# Exploring substitutions in an antibody Fv against a cupin protein

The target is an (S)-ureidoglycine aminohydrolase cupin domain-containing protein from Pseudomonadota.

Target sequence: MGVLNLKKLPEIAEDQLEDWGAVPEPIDSEPSLLRGLTLAENEDGSEVGVWTCTPGKWRRKIQDAEMCYFTHGSCTYTDEQGNVTEINAGDMVYFPAMSLGIWEIKEHSRNAYITYKSK

Starting antibody, numbered sequentially along each chain: VH: EVQLVESGGALVQPGRSLRLSCAASGFTSELVTMHWVRQAPGKGLEWVSGIIWGVGYTGYADSVKGRFTISRDNAKNSLYLQVNSLRAEDTALYYCVKRRSTEEDEDGKWPETDYWGQGTLVTVSS VL: DIVMTQFPLSLPVTPGEPASISCRSSQSVVKPFDRKVLDWYLQKPGQSPQLLIYLASKRASGVPDRFSGSGSGTDFTLKISRVEAEDVGVYYCMQSLKGYTFGQGTRLEIK

In silico complex, binder last:
């Protein structure tokens, strides 16, 4: 449709994001919580939006390829081979489809993301 | 408290147009998702259109795409639905709907709620 | 488009007894992070609808804990542990994966 513009992503108050519930596979007894907003969903299944996550460790399967740009926080993603990717505010990270690994969210983190079907 | 008041519904002939309004109060115009949902007399609920206020996203049900236009006015804190080329099947009570995260509860969570107006009736009759 | 089918369409209950309403989607209504984007609404007689459950299982603000939701994939259930007189009305499930689609409604009545 038209151009979508989410202004000043780092300054958006948490209560303006939607409750996305607890992470699906928490490792900690008190699970990390997600909030987010989907800006666009396309007919091909691609999605653009924002998500935030509170501190904690959790397992994440990333079914569709996903690119994230982090505006806040500090975290690591450890893949199945034990490779650790350190992520901080200002970083852009790409996850191939079917990535499986463990997030460790060290500080409350926020990113802009796009997911898409890769072939 | 959030309140939504719809207006602009009327009895009209097919092919005519109306502008439905939703006056909102009890929140500031920030990043907000709002919708129009309609209910034909004695029938169930049907989503019509949605908007993400601060972003400019708009969406429409296939049944109304090309005929209906959702818009907003931040200064008046109002949502609009321009309904053109009205058909008999557009006869319904039209609700304005807003979902909002509430303040943190005693468990440290922000549960959601929604607000619906009382609706404005559009009757399309030949 | 995603079709939402509710069962039963009419549900007479005795106050104090449990009630259960099923909702089936024509395709899985799950977004990333295992978000089950299935909501439940109640429309009491003469009133506008109100949100009861979102993300399949989370109660909206102010909703009594006798209401609970469950399910995954294509099959979802709303349960009322002990029906009260004020629970009378029409219950709708709604998916929000692709646009928004409501089920046809389940009318809960006191018998």
């Amino acid at each position: 449709m038209g151009v979508l513009n989410l202004k000043k992503l780092p300054e958006i108050a948490e209560d303006q994001l939607e409750d996305w519930g607890a992470v699906p596979e928490p490792i900690d007894s008190e699970p990390s919580l997600l909030r987010g907003l989907t800006l666009a969903e396309n007919e091909d299944g691609s999605e653009v939006g924002v998500w935030t996550c509170t501190p904690g460790k959790w397992r994440r399967k990333i079914q569709d390829a996903e690119m994230c740009y982090f505006t806040h926080g500090s975290c690591t993603y450890t893949d199945e081979q034990g490779n650790v990717t350190e992520i901080n505010a200002g970083d852009m990270v790409y996850f191939p489809a079917m990535s499986l690994g463990i997030w460790e969210i060290k500080e409350h983190s926020r990113n802009a993301y796009i997911t898409y079907k890769s072939k | 408290e959030v309140q939504l008041v719809e207006s602009g519904g009327a009895l009209v002939q097919p092919g005519r147009s109306l502008r439905l309004s939703c006056a909102a109060s009890g929140f500031t115009s920030e990043l907000v998702t709002m919708h129009w949902v309609r209910q034909a007399p004695g029938k169930g609920l049907e989503w019509v259109s949605g908007i993400i206020w601060g972003v400019g996203y708009t969406g429409y049900a296939d049944s109304v795409k090309g005929r209906f236009t959702i818009s907003r006015d931040n200064a008046k804190n109002s949502l609009y639905l321009q309904v053109n080329s009205l058909r008999a099947e557009d006869t319904a009570l039209y609700y304005c709907v807003k979902r909002r995260s509430t303040e943190e509860d005693e468990d440290g969570k922000w549960p959601e709620t929604d607000y619906w107006g009382q609706g404005t009736l559009v009757t399309v009759s030949s | 488009d995603i079709v939402m089918t509710q069962f039963p369409l009419s549900l007479p209950v005795t106050p104090g007894e449990p009630a259960s309403i099923s909702c089936r989607s024509s395709q899985s209504v799950v977004k990333p992070f295992d978000r089950k984007v299935l909501d439940w609404y109640l429309q009491k007689p003469g009133q506008s609808p109100q949100l009861l459950i979102y993300l399949a299982s989370k109660r909206a603000s102010g909703v009594p804990d006798r209401f609970s939701g469950s399910g995954s994939g294509t099959d979802f259930t709303l349960k009322i542990s002990r029906v009260e007189a004020e629970d009378v009305g029409v219950y709708y499930c709604m998916q929000s994966l692709k646009g928004y689609t409501f089920g046809q409604g389940t009318r809960l009545e006191i018998k």

All structures and outcomes here are computed predictions, and none has been tested experimentally.

## Round 1

Could you say whether heavy-chain Gly54 to Asn with light-chain Arg35 to Phe is a favourable change?

No, it is predicted to be very unfavourable, and the starting design remains the baseline. In that design, Arg35 lies against target Trp20 and forms a salt bridge with target Glu47, while Gly54 grazes target Asn5. Phenylalanine cannot keep that charge pairing. However, the variant cannot be placed reliably on the target, so its contacts and the cause of the loss are unknown.

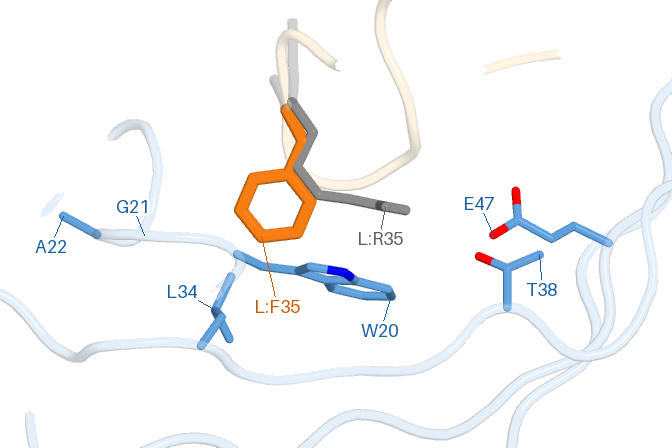
Light-chain Arg35 to Phe near target Trp20 and Glu47, with the old side chain gray, the new one orange and target residues blue. Dashes in these pictures mark polar contacts in a single prediction; some don't hold up in repeat predictions, and the text doesn't count them.

## Round 2

Can you tell me whether heavy-chain Gly56 to Ser with light-chain Leu97 to Ile affects binding?

It seems to: predicted binding weakens, so the baseline stays. Before and after, position 56 only brushes target Leu4, as position 97 does target Glu41. Elsewhere, heavy-chain Val55 loses its backbone hydrogen bond with target Asn5, and heavy-chain Glu112 loses its bond to the backbone of target Asp19. The cost may therefore be indirect.

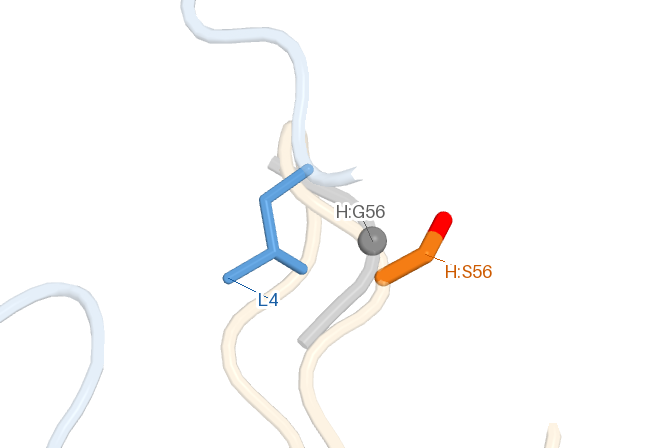
Heavy-chain Gly56 to Ser beside target Leu4.

## Round 3

Would a variant with heavy-chain Val55 to Ser and light-chain Arg35 to Leu be preferred over the baseline?

No, the baseline is predicted to bind better and is kept. Val55, in CDR-H2, nestles among target Leu4, Leu6 and Leu39. Small, polar serine keeps the backbone bond to target Asn5 but gives up that hydrophobic packing. In CDR-L1, Leu35 still meets target Trp20 but has no charge to offer target Glu47. Either loss could matter, and new contacts from heavy-chain Ile52 and Tyr57 to target Leu39 apparently do not compensate.

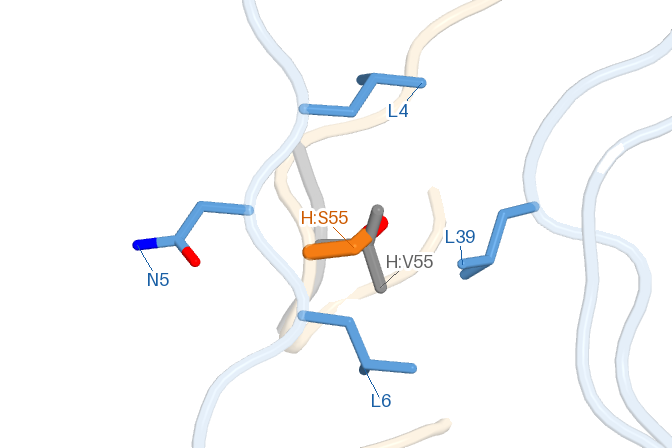
Heavy-chain Val55 to Ser with target Leu4, Asn5, Leu6 and Leu39.

## Round 4

I'm worried that heavy-chain Thr58 to Ser with light-chain Leu97 to Asp might hurt binding. Should I be?

Yes, binding is predicted to worsen, and neither substitution is kept. Position 58 has no lasting contact with the target in either form. In CDR-L3, Asp97 puts a negative charge near target Glu41, which leucine only skimmed, so repulsion is a plausible cause. Heavy-chain Leu31 also loses contact with target Leu37.

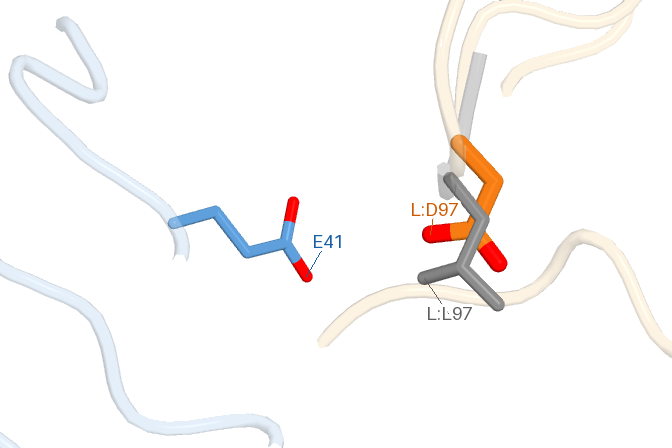
Light-chain Leu97 to Asp beside target Glu41.

## Round 5

Is heavy-chain Gly56 to Ser with light-chain Phe33 to Ile a favourable change?

No, predicted binding falls sharply, and the baseline stands. Phe33, in CDR-L1, sits in a pocket lined by target Trp20, Leu34, Trp51, Trp58 and Arg60. Isoleucine keeps most of these neighbours and reaches target Pro24, but loses Trp20. Ser56 stays at the edge of target Leu4, and the backbone bond to target Asn5 disappears again. The drop exceeds that of round 2, which shares Ser56, suggesting that this tryptophan-rich pocket prefers an aromatic ring.

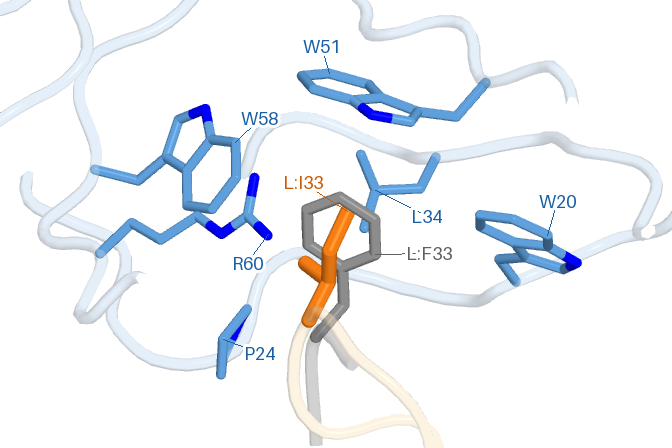
Light-chain Phe33 to Ile among target Trp20, Pro24, Leu34, Trp51, Trp58 and Arg60.

## Round 6

Do heavy-chain Thr33 to Glu and heavy-chain Trp110 to Tyr together affect binding?

They seem to: modelled binding weakens greatly, so both are dropped. Thr33, in CDR-H1, lightly touches target Leu37, whereas glutamate brings its charge close to target Glu18. In CDR-H3, Tyr110 trades tryptophan's faint contacts with target Asp19 and Arg35 for packing and a hydrogen bond with target Asp15. Meanwhile, heavy-chain Glu112 lets go of Asp19. Repulsion along this acidic stretch may outweigh the new bond, though neither substitution is tested alone.

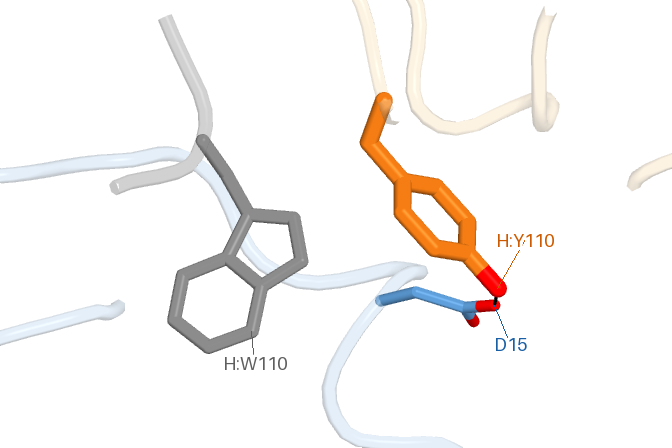
Heavy-chain Trp110 to Tyr near target Asp15, with the old binder laid onto the new pose.

## Round 7

Would heavy-chain Gly56 to Asn with light-chain Lys58 to Ser be preferred over the baseline?

No; the two designs are predicted to bind about equally, so the baseline is retained. Lys58, in CDR-L2, rests against target Asp19 in a salt bridge, while the shorter serine makes no steady contact. Asn56 remains marginal to target Leu4, and the backbone bond to target Asn5 is lost. Both interactions thus look dispensable here, so the missing Asn5 bond is unlikely to explain the earlier losses by itself.

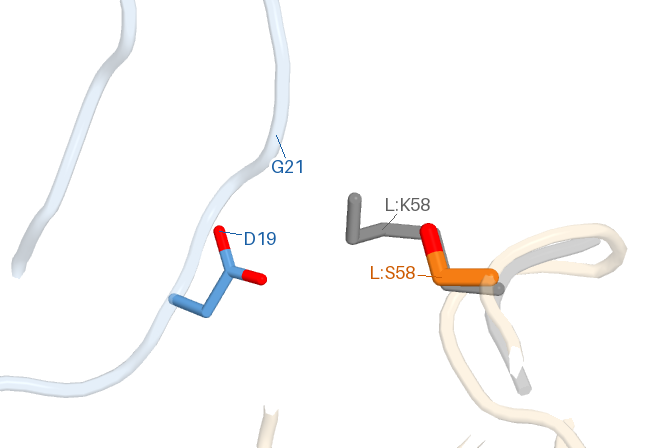
Light-chain Lys58 to Ser near target Asp19 and Gly21.

## Round 8

Should I worry about light-chain Lys31 to Tyr combined with light-chain Leu55 to Asp?

Yes, binding is predicted to be far worse, and the baseline is unchanged. Lys31 forms a salt bridge with target Glu41, and Leu55 leans on target Trp20. Tyrosine removes the positive charge, and aspartate is a poor partner for a hydrophobic ring. Either might be responsible, but the variant has no dependable modelled position in which to check.

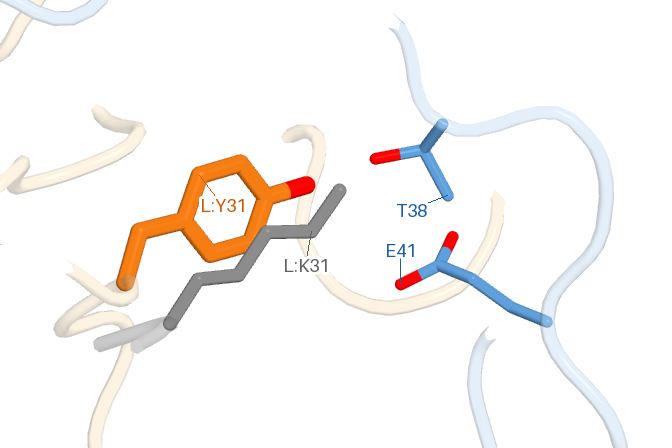
Light-chain Lys31 to Tyr near target Thr38 and Glu41, with the variant laid onto the earlier design's pose.

## Round 9

Could you say whether heavy-chain Glu30 to Gln with heavy-chain Gly56 to Leu is favourable?

No, the prediction is unfavourable, and the pair is set aside. Old and new residues alike make only glancing contact, position 30 with target Gln16 and position 56 with target Leu4. Heavy-chain Tyr57 gains contact with target Ala40, while the backbone bond to target Asn5 and the packing of light-chain Lys58 against target Asp19 are lost. Round 7 tolerates similar losses, so the contacts do not explain this result well.

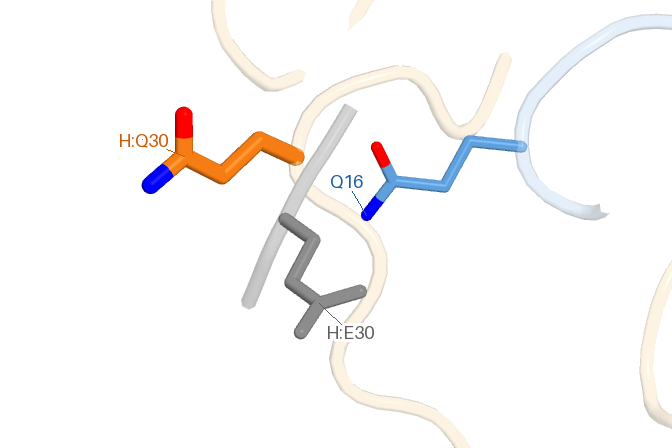
Heavy-chain Glu30 to Gln beside target Gln16.

## Round 10

Can you tell me whether light-chain Pro32 to Lys with light-chain Lys36 to Asn affects binding?

It seems to: predicted binding improves, and this variant becomes the baseline. Pro32, in CDR-L1, hardly reaches target Glu47. The long lysine side chain lies along target Tyr113 and forms a salt bridge with target Glu66, although it also approaches the positive target Arg60. Position 36 stays off the interface, making Lys32 the likelier contributor without proving it. The gain comes despite heavy-chain Glu112 losing its hydrogen bond to target Asp19 and light-chain Lys58 losing its packing there.

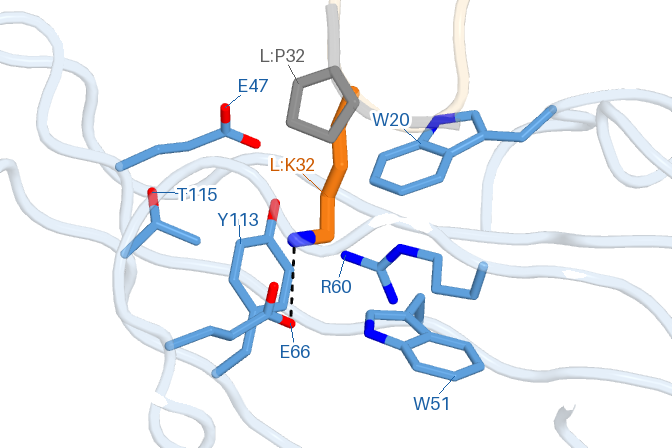
Light-chain Pro32 to Lys with target residues including Glu47, Arg60, Glu66 and Tyr113.

## Round 11

Would heavy-chain Pro111 to Val with light-chain Lys98 to Gly be preferred over the baseline?

Yes, it is predicted to bind better, and both substitutions join the baseline. Neither position holds a steady contact before or after, but other CDR-H3 residues gain some. Heavy-chain Arg100 forms a salt bridge with target Glu18 and a hydrogen bond to the backbone of target Asp19, and heavy-chain Thr102 bonds to the backbone of target Asp15. Removing a proline from CDR-H3 and adding a glycine to CDR-L3 may let the loops settle against this acidic stretch.

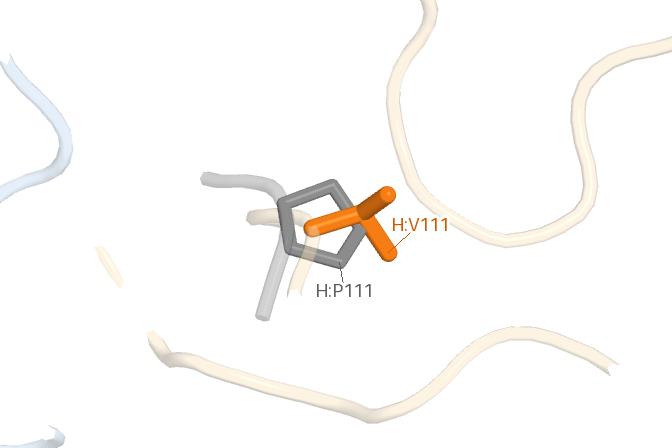
Heavy-chain Pro111 to Val, with no target residue close enough to be drawn.

## Round 12

I'm worried that light-chain Lys32 to Val with light-chain Arg35 to Ile might hurt binding. Should I be?

Yes, binding is expected to worsen, so the round 11 baseline stays. Val32 touches target Trp20 and Glu47, and its backbone bonds to the latter, but it gives up lysine's contacts with target Glu66 and Tyr113. Arg35, which in this baseline no longer bridges to Glu47, lies against Trp20, as does isoleucine. Light-chain Lys31 also exchanges its salt bridge with target Glu41 for a hydrogen bond to target Thr38. Lost charge pairing is a likely explanation.

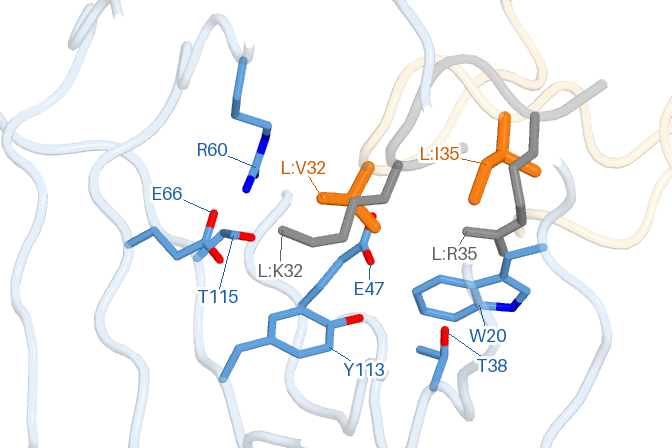
Light-chain Lys32 to Val and Arg35 to Ile with target residues including Trp20, Glu47, Glu66 and Tyr113.

## Round 13

Is light-chain Phe33 to Tyr with light-chain Tyr54 to Phe a favourable change?

No, it is computed to be unfavourable and is not carried forward. Tyr33 stays in the pocket, adds a hydrogen bond to target Trp51 and contacts target Ile62 in place of Arg60. At framework position 54, phenylalanine still rests on target Asp19 but lacks the hydroxyl that bonded to it. The cost could come from that missing bond, from burying a polar group in the pocket, or from both.

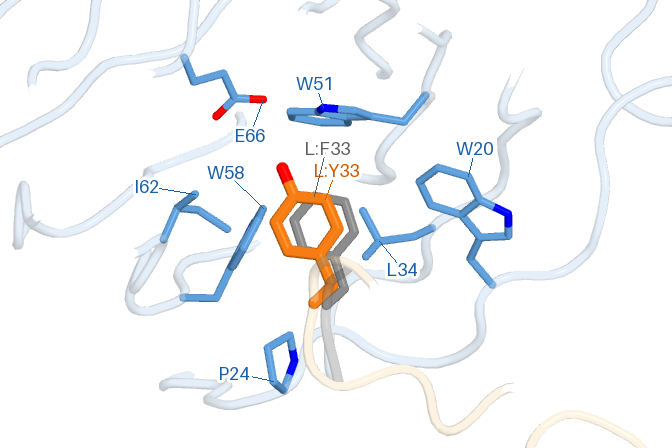
Light-chain Phe33 to Tyr among target residues including Trp20, Trp51, Trp58 and Ile62.

## Round 14

Does heavy-chain Gly54 to Phe with light-chain Arg35 to Leu affect binding?

It seems to: predicted binding weakens greatly, and the baseline holds. Leu35 preserves the contact with target Trp20. Where glycine merely skirted target Asn5, Phe54 presses against target Leu6, and heavy-chain Leu31 loses its own contact with that leucine. Both replacements of Gly54 accompany large losses, hinting that the loop needs glycine's size or flexibility, although both also come with a change at light-chain Arg35.

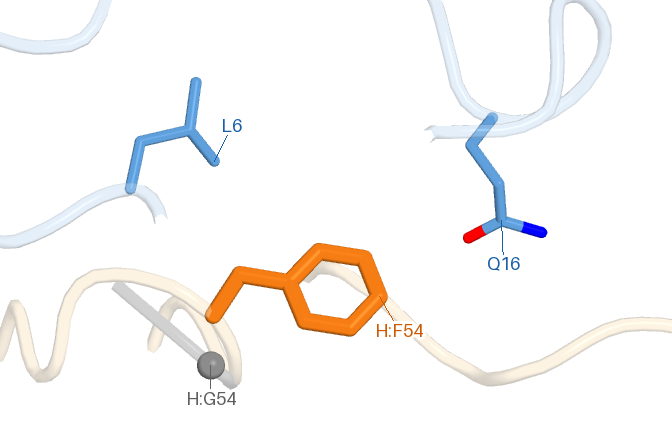
Heavy-chain Gly54 to Phe near target Leu6 and Gln16.

## Round 15

Would heavy-chain Gly56 to Pro with heavy-chain Gly59 to Arg be preferred over the baseline?

No; predicted binding is about the same, and the baseline is kept. Pro56, like glycine, only grazes target Leu4. Arg59 creates a salt bridge with target Glu41 from a previously unengaged position, and heavy-chain Tyr57 gains contacts with target Leu39, Ala40 and Glu41. These gains may be offset by packing lost between heavy-chain Leu31 and target Gln16, heavy-chain Val55 and target Leu6, and light-chain Phe33 and target Pro24.

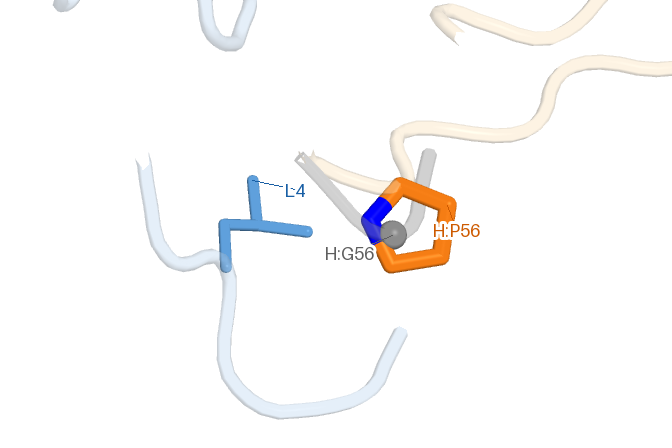
Heavy-chain Gly56 to Pro beside target Leu4.

## Which design comes out ahead?

The round 11 design is the best overall and is predicted to bind far better than the start. It carries heavy-chain Pro111 to Val and light-chain Pro32 to Lys, Lys36 to Asn and Lys98 to Gly.

Final sequence: VH: EVQLVESGGALVQPGRSLRLSCAASGFTSELVTMHWVRQAPGKGLEWVSGIIWGVGYTGYADSVKGRFTISRDNAKNSLYLQVNSLRAEDTALYYCVKRRSTEEDEDGKWVETDYWGQGTLVTVSS VL: DIVMTQFPLSLPVTPGEPASISCRSSQSVVKKFDRNVLDWYLQKPGQSPQLLIYLASKRASGVPDRFSGSGSGTDFTLKISRVEAEDVGVYYCMQSLGGYTFGQGTRLEIK

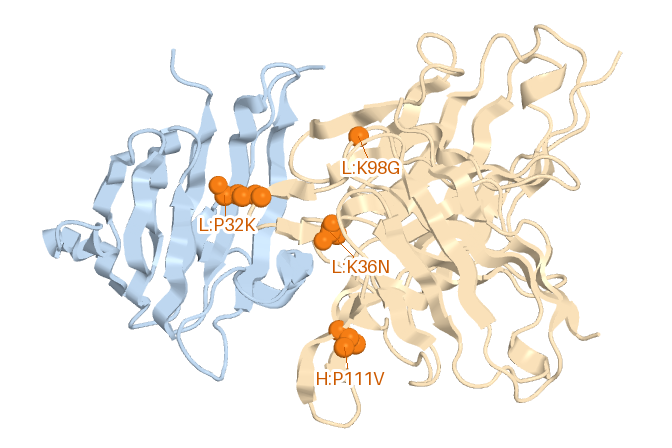
The whole final complex, with the target pale blue, the binder pale orange and side chains that differ from the start as orange spheres.

## What does this target want from a binder?

The predictions favour hydrophobic side chains in two regions. Light-chain Phe33 fills the target's tryptophan-rich pocket, with light-chain Leu55 and Arg35 also covering target Trp20. Heavy-chain Leu31 and Val55 supply aliphatic packing around target Leu6.

Around these, the predictions favour positive charges and hydrogen-bond donors facing the target's acids: light-chain Lys31 at Glu41, light-chain Lys32 at Glu66, light-chain Tyr54 at Asp19 and heavy-chain Arg100 at Glu18. Heavy-chain Val111 with light-chain Gly98 appears to help CDR-H3 engage, while light-chain Lys58 seems less important.

Because the substitutions come in pairs, advice on any single position is an inference. The predictions disfavour new acids near target Glu18, Glu41 or Trp20, a small polar residue at heavy-chain position 55, and replacement of heavy-chain Gly54 or light-chain Phe33 or Arg35. They also favour keeping the existing packing and charge pairs over trading them for new contacts.